# Mutating an antibody Fv against a Thermofilum MoaD/ThiS family protein

Target sequence: MSVKVVYYGYLSDLAGTRENVVSVRDGASVRVRELIAERVIKLGESSLIILVNDTPSTLEALVKAGDTVKVLPHVGGG

Starting Fv: VH: QVQLLESGAVLARPGTSVKISCKASGFTFDDYGDHWVKQRPGQGLEWIGGNSAEDGEIMYDPKFQGRVTITADTSTSTVFMELSSLRSEDTAVYYCARDFVGFLAYWGQGTLVTVSS VL: DIQMTQSPSSLSASVGDRVTITCKASQDIKFILSWYQQKPEKAPKSLIYYASIPVDGVPSRFSGSGSGTDYTLTISSLQPEDFATYYCLQAYSAPWTFGGGTKVEIK

Predicted starting complex, target first:
């Protein structure tokens, strides 16, 4: 009954982990932004690429237990 | 700043093998897969094989299966491609590239392999 | 194996023109498509990933769109430095496959 959140590049250092498993209630949907580490969210959405089950998505997307959220930095920027 | 630096051009005889290298520098995180791409003179790009960061298993295009071996030395941040039983259609530029979650984000400068008949 | 059909194979255009290049996949590739620019005797350079996200530093005149099987690279106002060959790549399923390329030449 969980969503897996995976951080890439420098975002893993910022989040303090490569991966976090977040409990969600059976049948519940939560927004991606609710699952992301506060220090990462503070960068702002324009600094982040969100994938839900390997499909491009947004911080406002709804996810449920069994989903995987990947949080990527933009490529080419420092 | 990140860089992929490939080994120098090779002149090889048919039926022999070649092993070329790709050294990565400036990469801080272990988030990349390593891939090789072929380009024959005047032709398009052709994927040879590679792996993802999440999965260490190397996959090959069936056209190259059995003649190509991709290996890595993590202590030197170097990836190798060995191509055996060389033939004239293997004359090409070979690029190494680093995969960041489903696209080839960074590229080496290319290695020309010439197979003389 | 997923086939990528890229069109046109070549085109001639003037500076300032809008250029559209398409790639069609033989099956749904779920936005896992990227675009590359290659100039003669140079390595490819990444432009767009996940169909529509530009690599940092890519000029804003380059944009990508599409879904399912149909994907498009658009150059809104062609510049002299944009004369190159462009490739799409699907990385949804191995073997990864490139489109055949589109050579953009100055008129």
């Amino acid at each position: 009954m969980s969503v897996k959140v995976v951080y890439y590049g420098y975002l893993s250092d910022l989040a303090g982990t490569r991966e976090n498993v977040v409990s969600v209630r059976d049948g519940a949907s939560v927004r991606v932004r609710e699952l992301i580490a506060e220090r990462v969210i503070k960068l702002g959405e324009s600094s982040l690429i969100i994938l839900v089950n390997d499909t491009p998505s947004t911080l406002e997307a709804l996810v449920k237990a069994g989903d995987t959220v990947k949080v990527l930095p933009h490529v080419g920027g420092g | 700043q990140v860089q992929l630096l490939e080994s120098g051009a090779v002149l090889a005889r048919p039926g022999t093998s070649v092993k070329i290298s790709c050294k990565a520098s400036g990469f801080t995180f272990d988030d990349y897969g390593d891939h090789w791409v072929k380009q024959r003179p005047g032709q398009g790009l052709e994927w040879i094989g590679g792996n993802s960061a999440e999965d260490g298993e190397i996959m090959y295009d069936p056209k190259f299966q059995g003649r190509v071996t991709i290996t890595a030395d993590t202590s030197t941040s170097t990836v190798f491609m060995e191509l055996s039983s060389l033939r004239s259609e293997d004359t090409a530029v070979y690029y190494c590239a680093r995969d960041f979650v489903g696209f080839l984000a960074y590229w080496g400068q290319g290695t020309l392999v010439t197979v003389s008949s | 194996d997923i086939q990528m059909t890229q069109s046109p194979s070549s085109l001639s255009a003037s500076v300032g023109d809008r250029v559209t290049i398409t790639c069609k996949a033989s099956q749904d590739i779920k936005f896992i498509l990227s675009w590359y620019q290659q100039k003669p005797e140079k390595a490819p350079k990444s432009l767009i990933y996940y169909a529509s996200i530009p690599v940092d530093g890519v000029p804003s005149r380059f944009s990508g769109s599409g879904s399912g099987t149909d994907y498009t690279l658009t150059i809104s106002s062609l510049q002299p430095e944009d004369f190159a060959t462009y490739y799409c790549l699907q990385a949804y399923s191995a073997p990864w496959t490139f489109g055949g390329g589109t050579k953009v030449e100055i008129k």

The site spanned the target's strand residues Y8, I49, L51, K70 and L72, helical Y10 and D13, and loop residues including G9, R18, D54–P56 and P73–G77. Antibody residues are marked VH or VL and numbered sequentially along each chain; unmarked residues are the target's. Every structure and effect on binding described here came from computation rather than experiment.

## The Y8–D13 patch and the P56 loop

Round 1 combined VH F29→Y, VH V101→K and VL Y49→R. The original residues lay against G9/Y10/D13, Y8/L72 and I49/V75, respectively. The trio was predicted to weaken binding sharply, with no reliable pose. Putting charges against hydrophobic surfaces may have been costly.

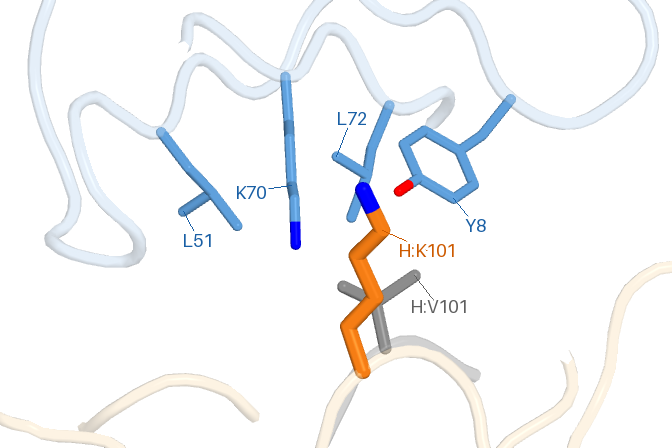
VH V101→K overlaid on the earlier pose near Y8 and L72, with the old side chain gray, the new one orange and target residues blue. In every panel, a dashed line is a polar contact in that particular model; only those that persist from model to model count as bonds in the text.

In round 2, the starting design received VL F31→A, VL Y50→R and VL I53→L, replacing contacts with T55/P56, I49/L51/P56/L72 and I49. Predicted binding hardly changed. The arginine formed a salt bridge and backbone hydrogen bond with D54, though close to positive K70, and the leucine met P56. The alanine lost contact and VL Y49 lost its hydrogen bond to V75, so gains and losses may have cancelled.

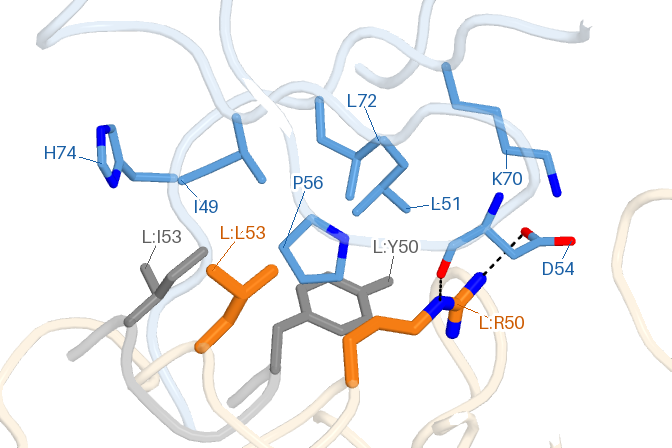
VL Y50→R and VL I53→L near I49, D54, P56 and K70.

Round 3 tried VH F29→Y at G9/Y10/D13, VL K30→R at the edge of P56, and VL F31→H at T55/P56. Together they were predicted to strengthen binding, and became the best design so far. The tyrosine kept the ring's packing and added a hydrogen bond to D13, a plausible but unisolated source of the gain. The histidine touched P56, while the arginine only grazed T55/P56.

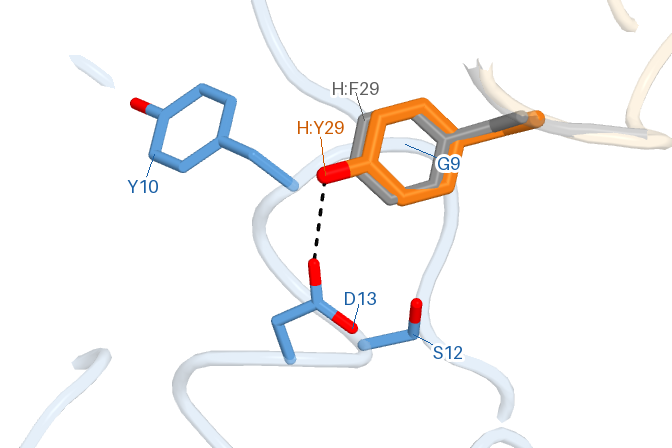
VH F29→Y beside G9, Y10 and D13.

## The V75 tail and the R18 side

Round 4 made VH E54→W, VL I53→L and VL D56→Y. The glutamate had hydrogen-bonded to Y8 and paired with K70, the isoleucine touched I49, and the aspartate lay along V75/G76, bonding backbone to backbone with V75 and G77. Binding was predicted to weaken greatly, and the pose became uncertain. Tryptophan could not supply the salt bridge, and either new ring may have crowded the interface.

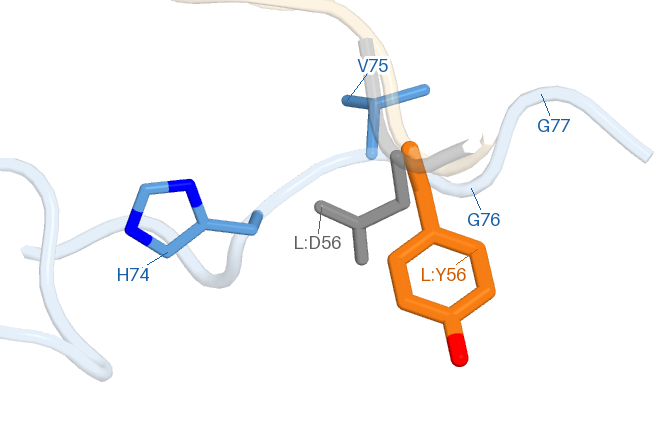
VL D56→Y overlaid on the earlier pose along H74–G77.

VH D31→Q came in round 5, with VL R30→S near T55/P56 and VL I53→V at I49. The aspartate had contacted Y8, the G9 backbone and, through a salt bridge, R18. The prediction was much weaker binding, without a dependable pose. Glutamine can hydrogen-bond but lacks the charge that complements R18, which may have mattered.

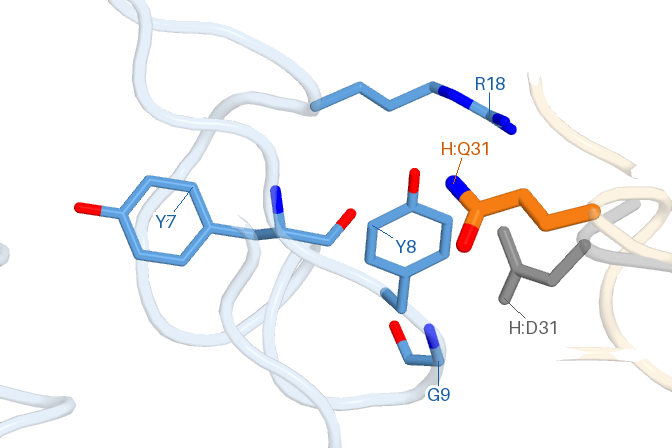
VH D31→Q overlaid on the earlier pose near Y8, G9 and R18.

Round 6 changed that aspartate again, with VH D31→F, alongside VH F103→L and VL D56→T, both at positions touching V75. This set was predicted to weaken binding severely and gave no trustworthy pose. Phenylalanine offered neither charge nor a side-chain hydrogen bond, and the other mutations may have loosened the hold on the tail.

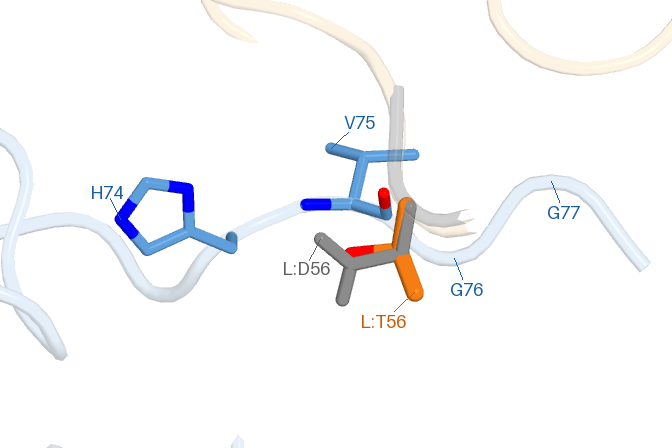
VL D56→T overlaid on the earlier pose along H74–G77.

In round 7, VH Y29→R replaced D13's hydrogen-bond partner, VH V101→I enlarged the residue on Y8/L72, and VH Y106→S removed a ring skimming V75/G76. Predicted binding fell steeply, with no credible pose. Arginine might pair with D13, but perhaps could not reproduce the ring's packing on G9/Y10.

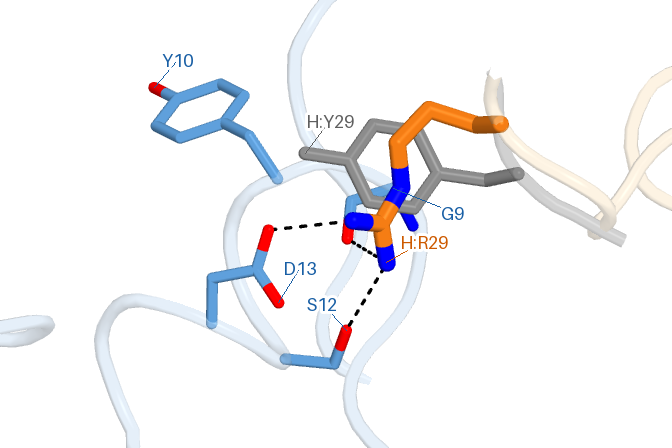
VH Y29→R near G9, Y10 and D13.

Round 8 brought together VH D31→Y at G9/R18, VL I53→V at I49 and VL D56→E along the tail. They were predicted to weaken binding substantially, leaving the pose unresolved. The tail position kept its charge, so losing the acid beside R18 was a likelier cause, although glutamate's extra length could have contributed.

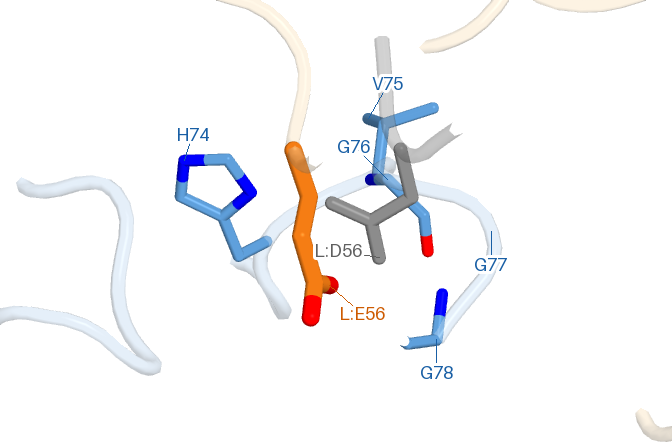
VL D56→E along H74–G78.

Round 9 tested VH D31→E at Y8/G9/R18, VL I32→S at the fringe of D54, and VL Y50→F on I49/L51/P56/L72. Binding was predicted to stay about level, and the round 3 design remained the best so far. The glutamate retained Y8 and the G9 hydrogen bond but lost the R18 salt bridge, suggesting that this particular pairing was dispensable. The phenylalanine kept all but I49, the serine made no lasting contact, and VL V55 reached V75.

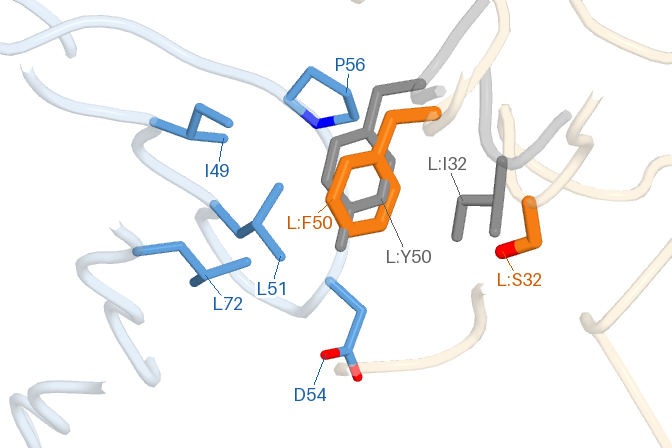
VL Y50→F and VL I32→S near L51, D54, P56 and L72.

For round 10, VH D31→S shortened the residue facing G9 and R18, while VL R30→K and VL I32→V altered marginal contacts with T55/P56 and D54. Much weaker binding was predicted, and no pose was convincing. Both VL positions had accepted other residues, which pointed toward the serine and the missing carboxylate.

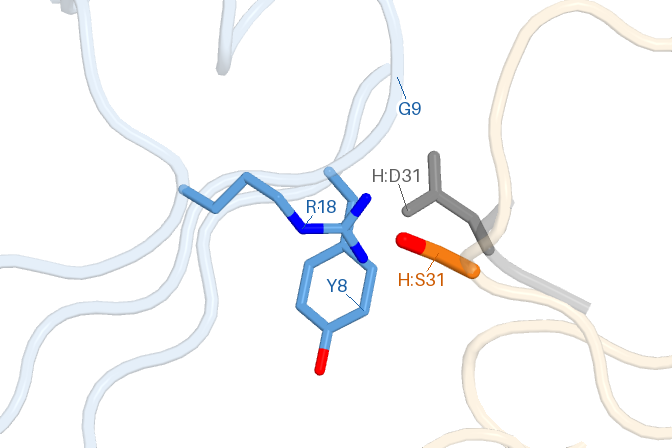
VH D31→S overlaid on the earlier pose near Y8, G9 and R18.

## The hydrophobic face from I49 to V75

Round 11 made VL Y49→K, VL I53→L and VL D56→E. The tyrosine had rested on I49/V75 and hydrogen-bonded to the V75 backbone; the other two touched I49 and the tail. The combination was predicted to weaken binding markedly, with no settled pose. Leucine had been tolerated in round 2, making the lost ring or the longer acid more suspect.

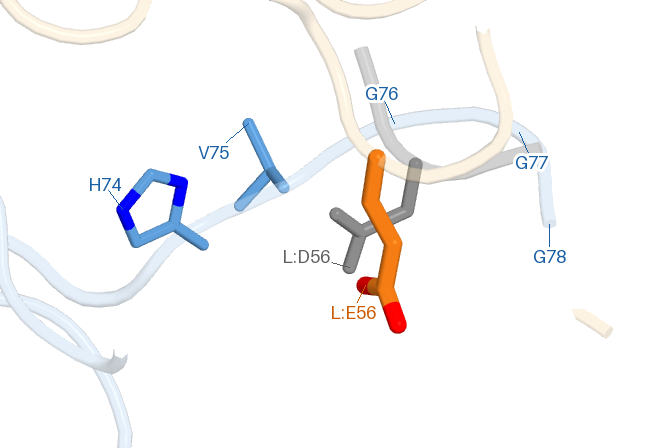
VL D56→E beside V75, G76 and G77.

In round 12, VH D31→R reversed the charge facing R18, VH V101→H replaced a contact with Y8/L72, and VL V55→I enlarged one with G76. A large loss of binding was predicted, and the complex could not be placed reliably. Repulsion from R18 and a polar ring in the valine's space were both plausible causes.

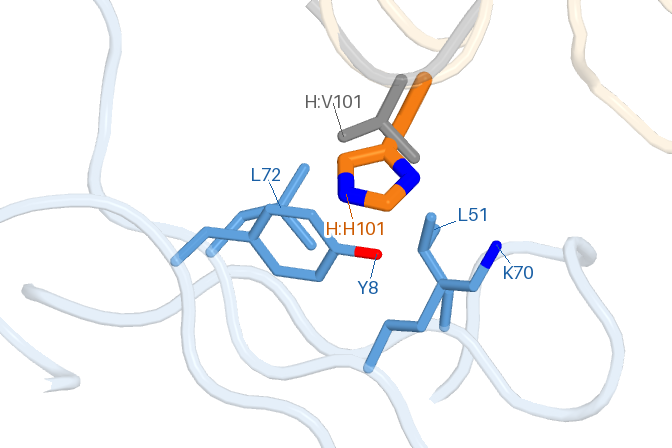
VH V101→H overlaid on the earlier pose near Y8, K70 and L72.

Round 13 joined VH D31→M at G9/R18 with VL Y49→W and VL Y50→A, whose tyrosines had covered I49, L51, P56, L72 and V75 between them. These were predicted to weaken binding heavily, and the pose was doubtful. Besides the lost acid, alanine probably left a gap over L51/P56.

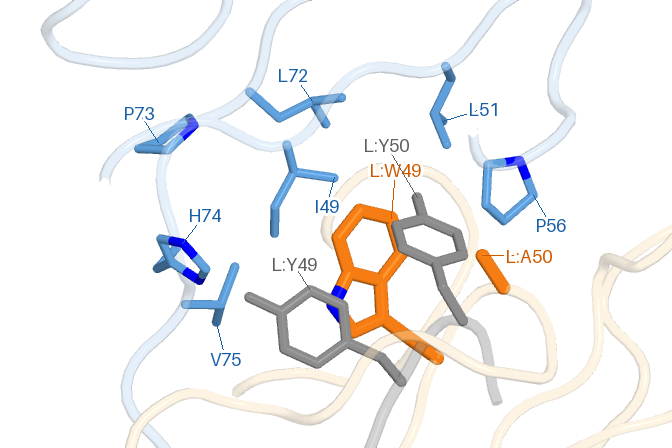
VL Y49→W and VL Y50→A near I49, L51, P56 and V75.

Round 14 used VH Y29→F, removing the hydroxyl at D13, plus VH F103→L on V75 and VH Y106→L at the margin of V75/G76. Predicted binding dropped far, with no secure pose. The starting design had docked with phenylalanine at VH 29, so losing the two rings near the tail seemed the likelier problem.

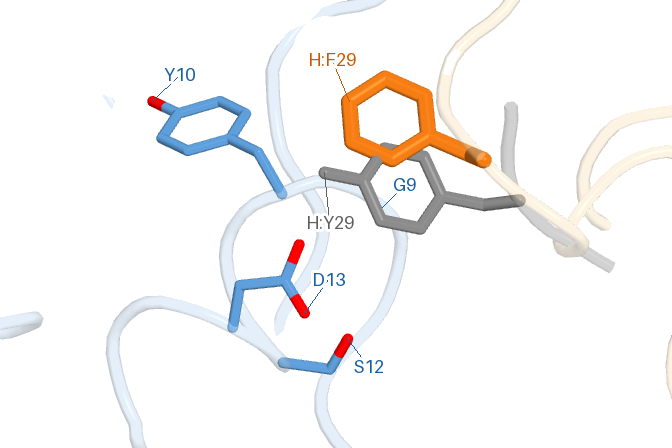
VH Y29→F near G9, Y10 and D13.

Round 15 introduced VH F100→Y, VH F103→L and VL Y49→E. All three original rings touched V75; the first also met Y8/L72/P73, and the last I49. The set was predicted to weaken binding considerably. The new tyrosine lost Y8, the leucine kept V75, and the glutamate retained only I49. Although VH A105 and VL V55 gained contact with V75, that apparently did not replace the aromatic packing.

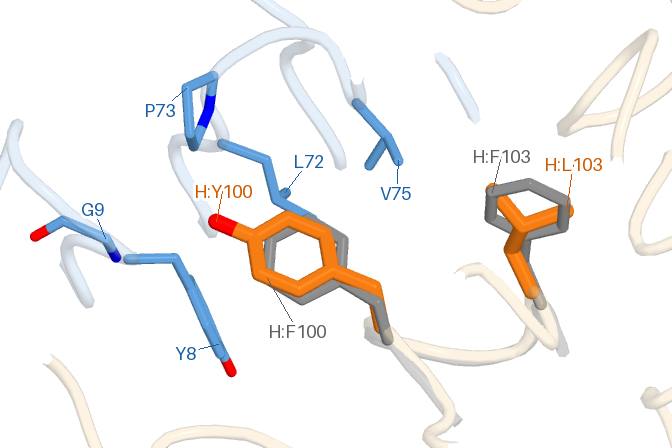
VH F100→Y and VH F103→L near Y8, L72, P73 and V75.

## The D54 edge and the neighboring strands

Round 16, still built on round 3, combined VL Y50→R on I49/L51/P56/L72 with VH G102→K and VL A94→S, two positions without stable target contacts. It was predicted to strengthen binding and became the best design so far.

The arginine lay on L51/P56 and engaged D54 through both charge and backbone, despite nearby K70. VL I53 gained P56 and VL D56 gained H74, while VL H31 lost P56 and VL Y49 lost I49 and its V75 hydrogen bond. The lysine and serine made no lasting contacts. The D54 pairing probably helped, but it had also appeared in round 2 without a net gain, so the other residues likely mattered too.

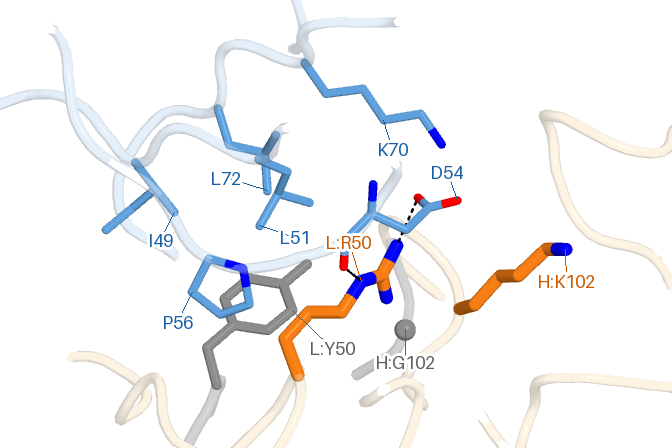
VL Y50→R and VH G102→K, with L51, D54, P56 and K70.

On that new background, round 17 placed VH Y29→R at G9/Y10/D13, VH V101→T at Y8/L72 and VH F103→H at V75. Binding was predicted to weaken drastically, with no believable pose. Each mutation made a packing residue more polar, which may have undermined the hydrophobic contacts.

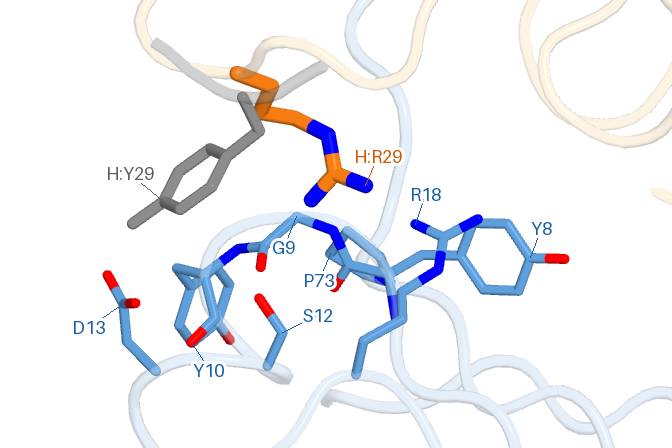
VH Y29→R overlaid on the earlier pose near G9, Y10 and D13.

## The whole interface

The best design overall came from round 16 and carried VH F29→Y, VH G102→K, VL K30→R, VL F31→H, VL Y50→R and VL A94→S. Its modelled interface was well defined, and it was predicted to bind far more strongly than the starting Fv.

Final Fv: VH: QVQLLESGAVLARPGTSVKISCKASGFTYDDYGDHWVKQRPGQGLEWIGGNSAEDGEIMYDPKFQGRVTITADTSTSTVFMELSSLRSEDTAVYYCARDFVKFLAYWGQGTLVTVSS VL: DIQMTQSPSSLSASVGDRVTITCKASQDIRHILSWYQQKPEKAPKSLIYRASIPVDGVPSRFSGSGSGTDYTLTISSLQPEDFATYYCLQAYSSPWTFGGGTKVEIK

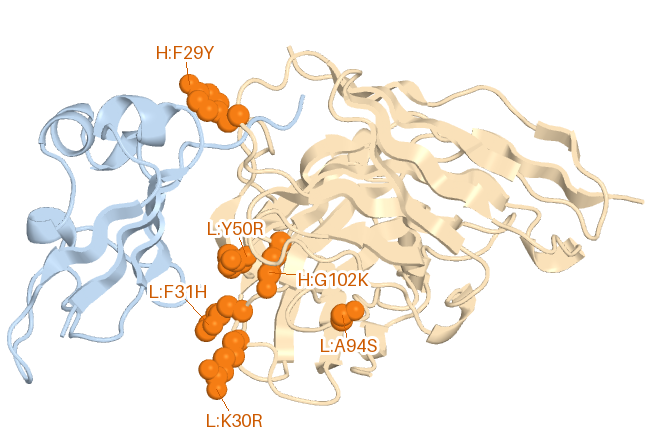
The final complex, with the target pale blue, the Fv pale orange and side chains differing from the start as orange spheres.

The predictions favored a hydrophobic center, with VH F100, VH V101 and VH F103 covering Y8, L72, P73 and V75, and with VL Y49 retained. Around it they favored tyrosine at VH 29 for D13, an acid at VH 31 beside G9/R18, VH E54 for Y8/K70, arginine at VL 50 for D54, and VL D56 along the tail.

They argued against non-acidic residues at VH 31, polar or larger replacements for VH V101, and giving up the rings near V75. Because mutations always came in threes, these preferences remained inferences about individual positions.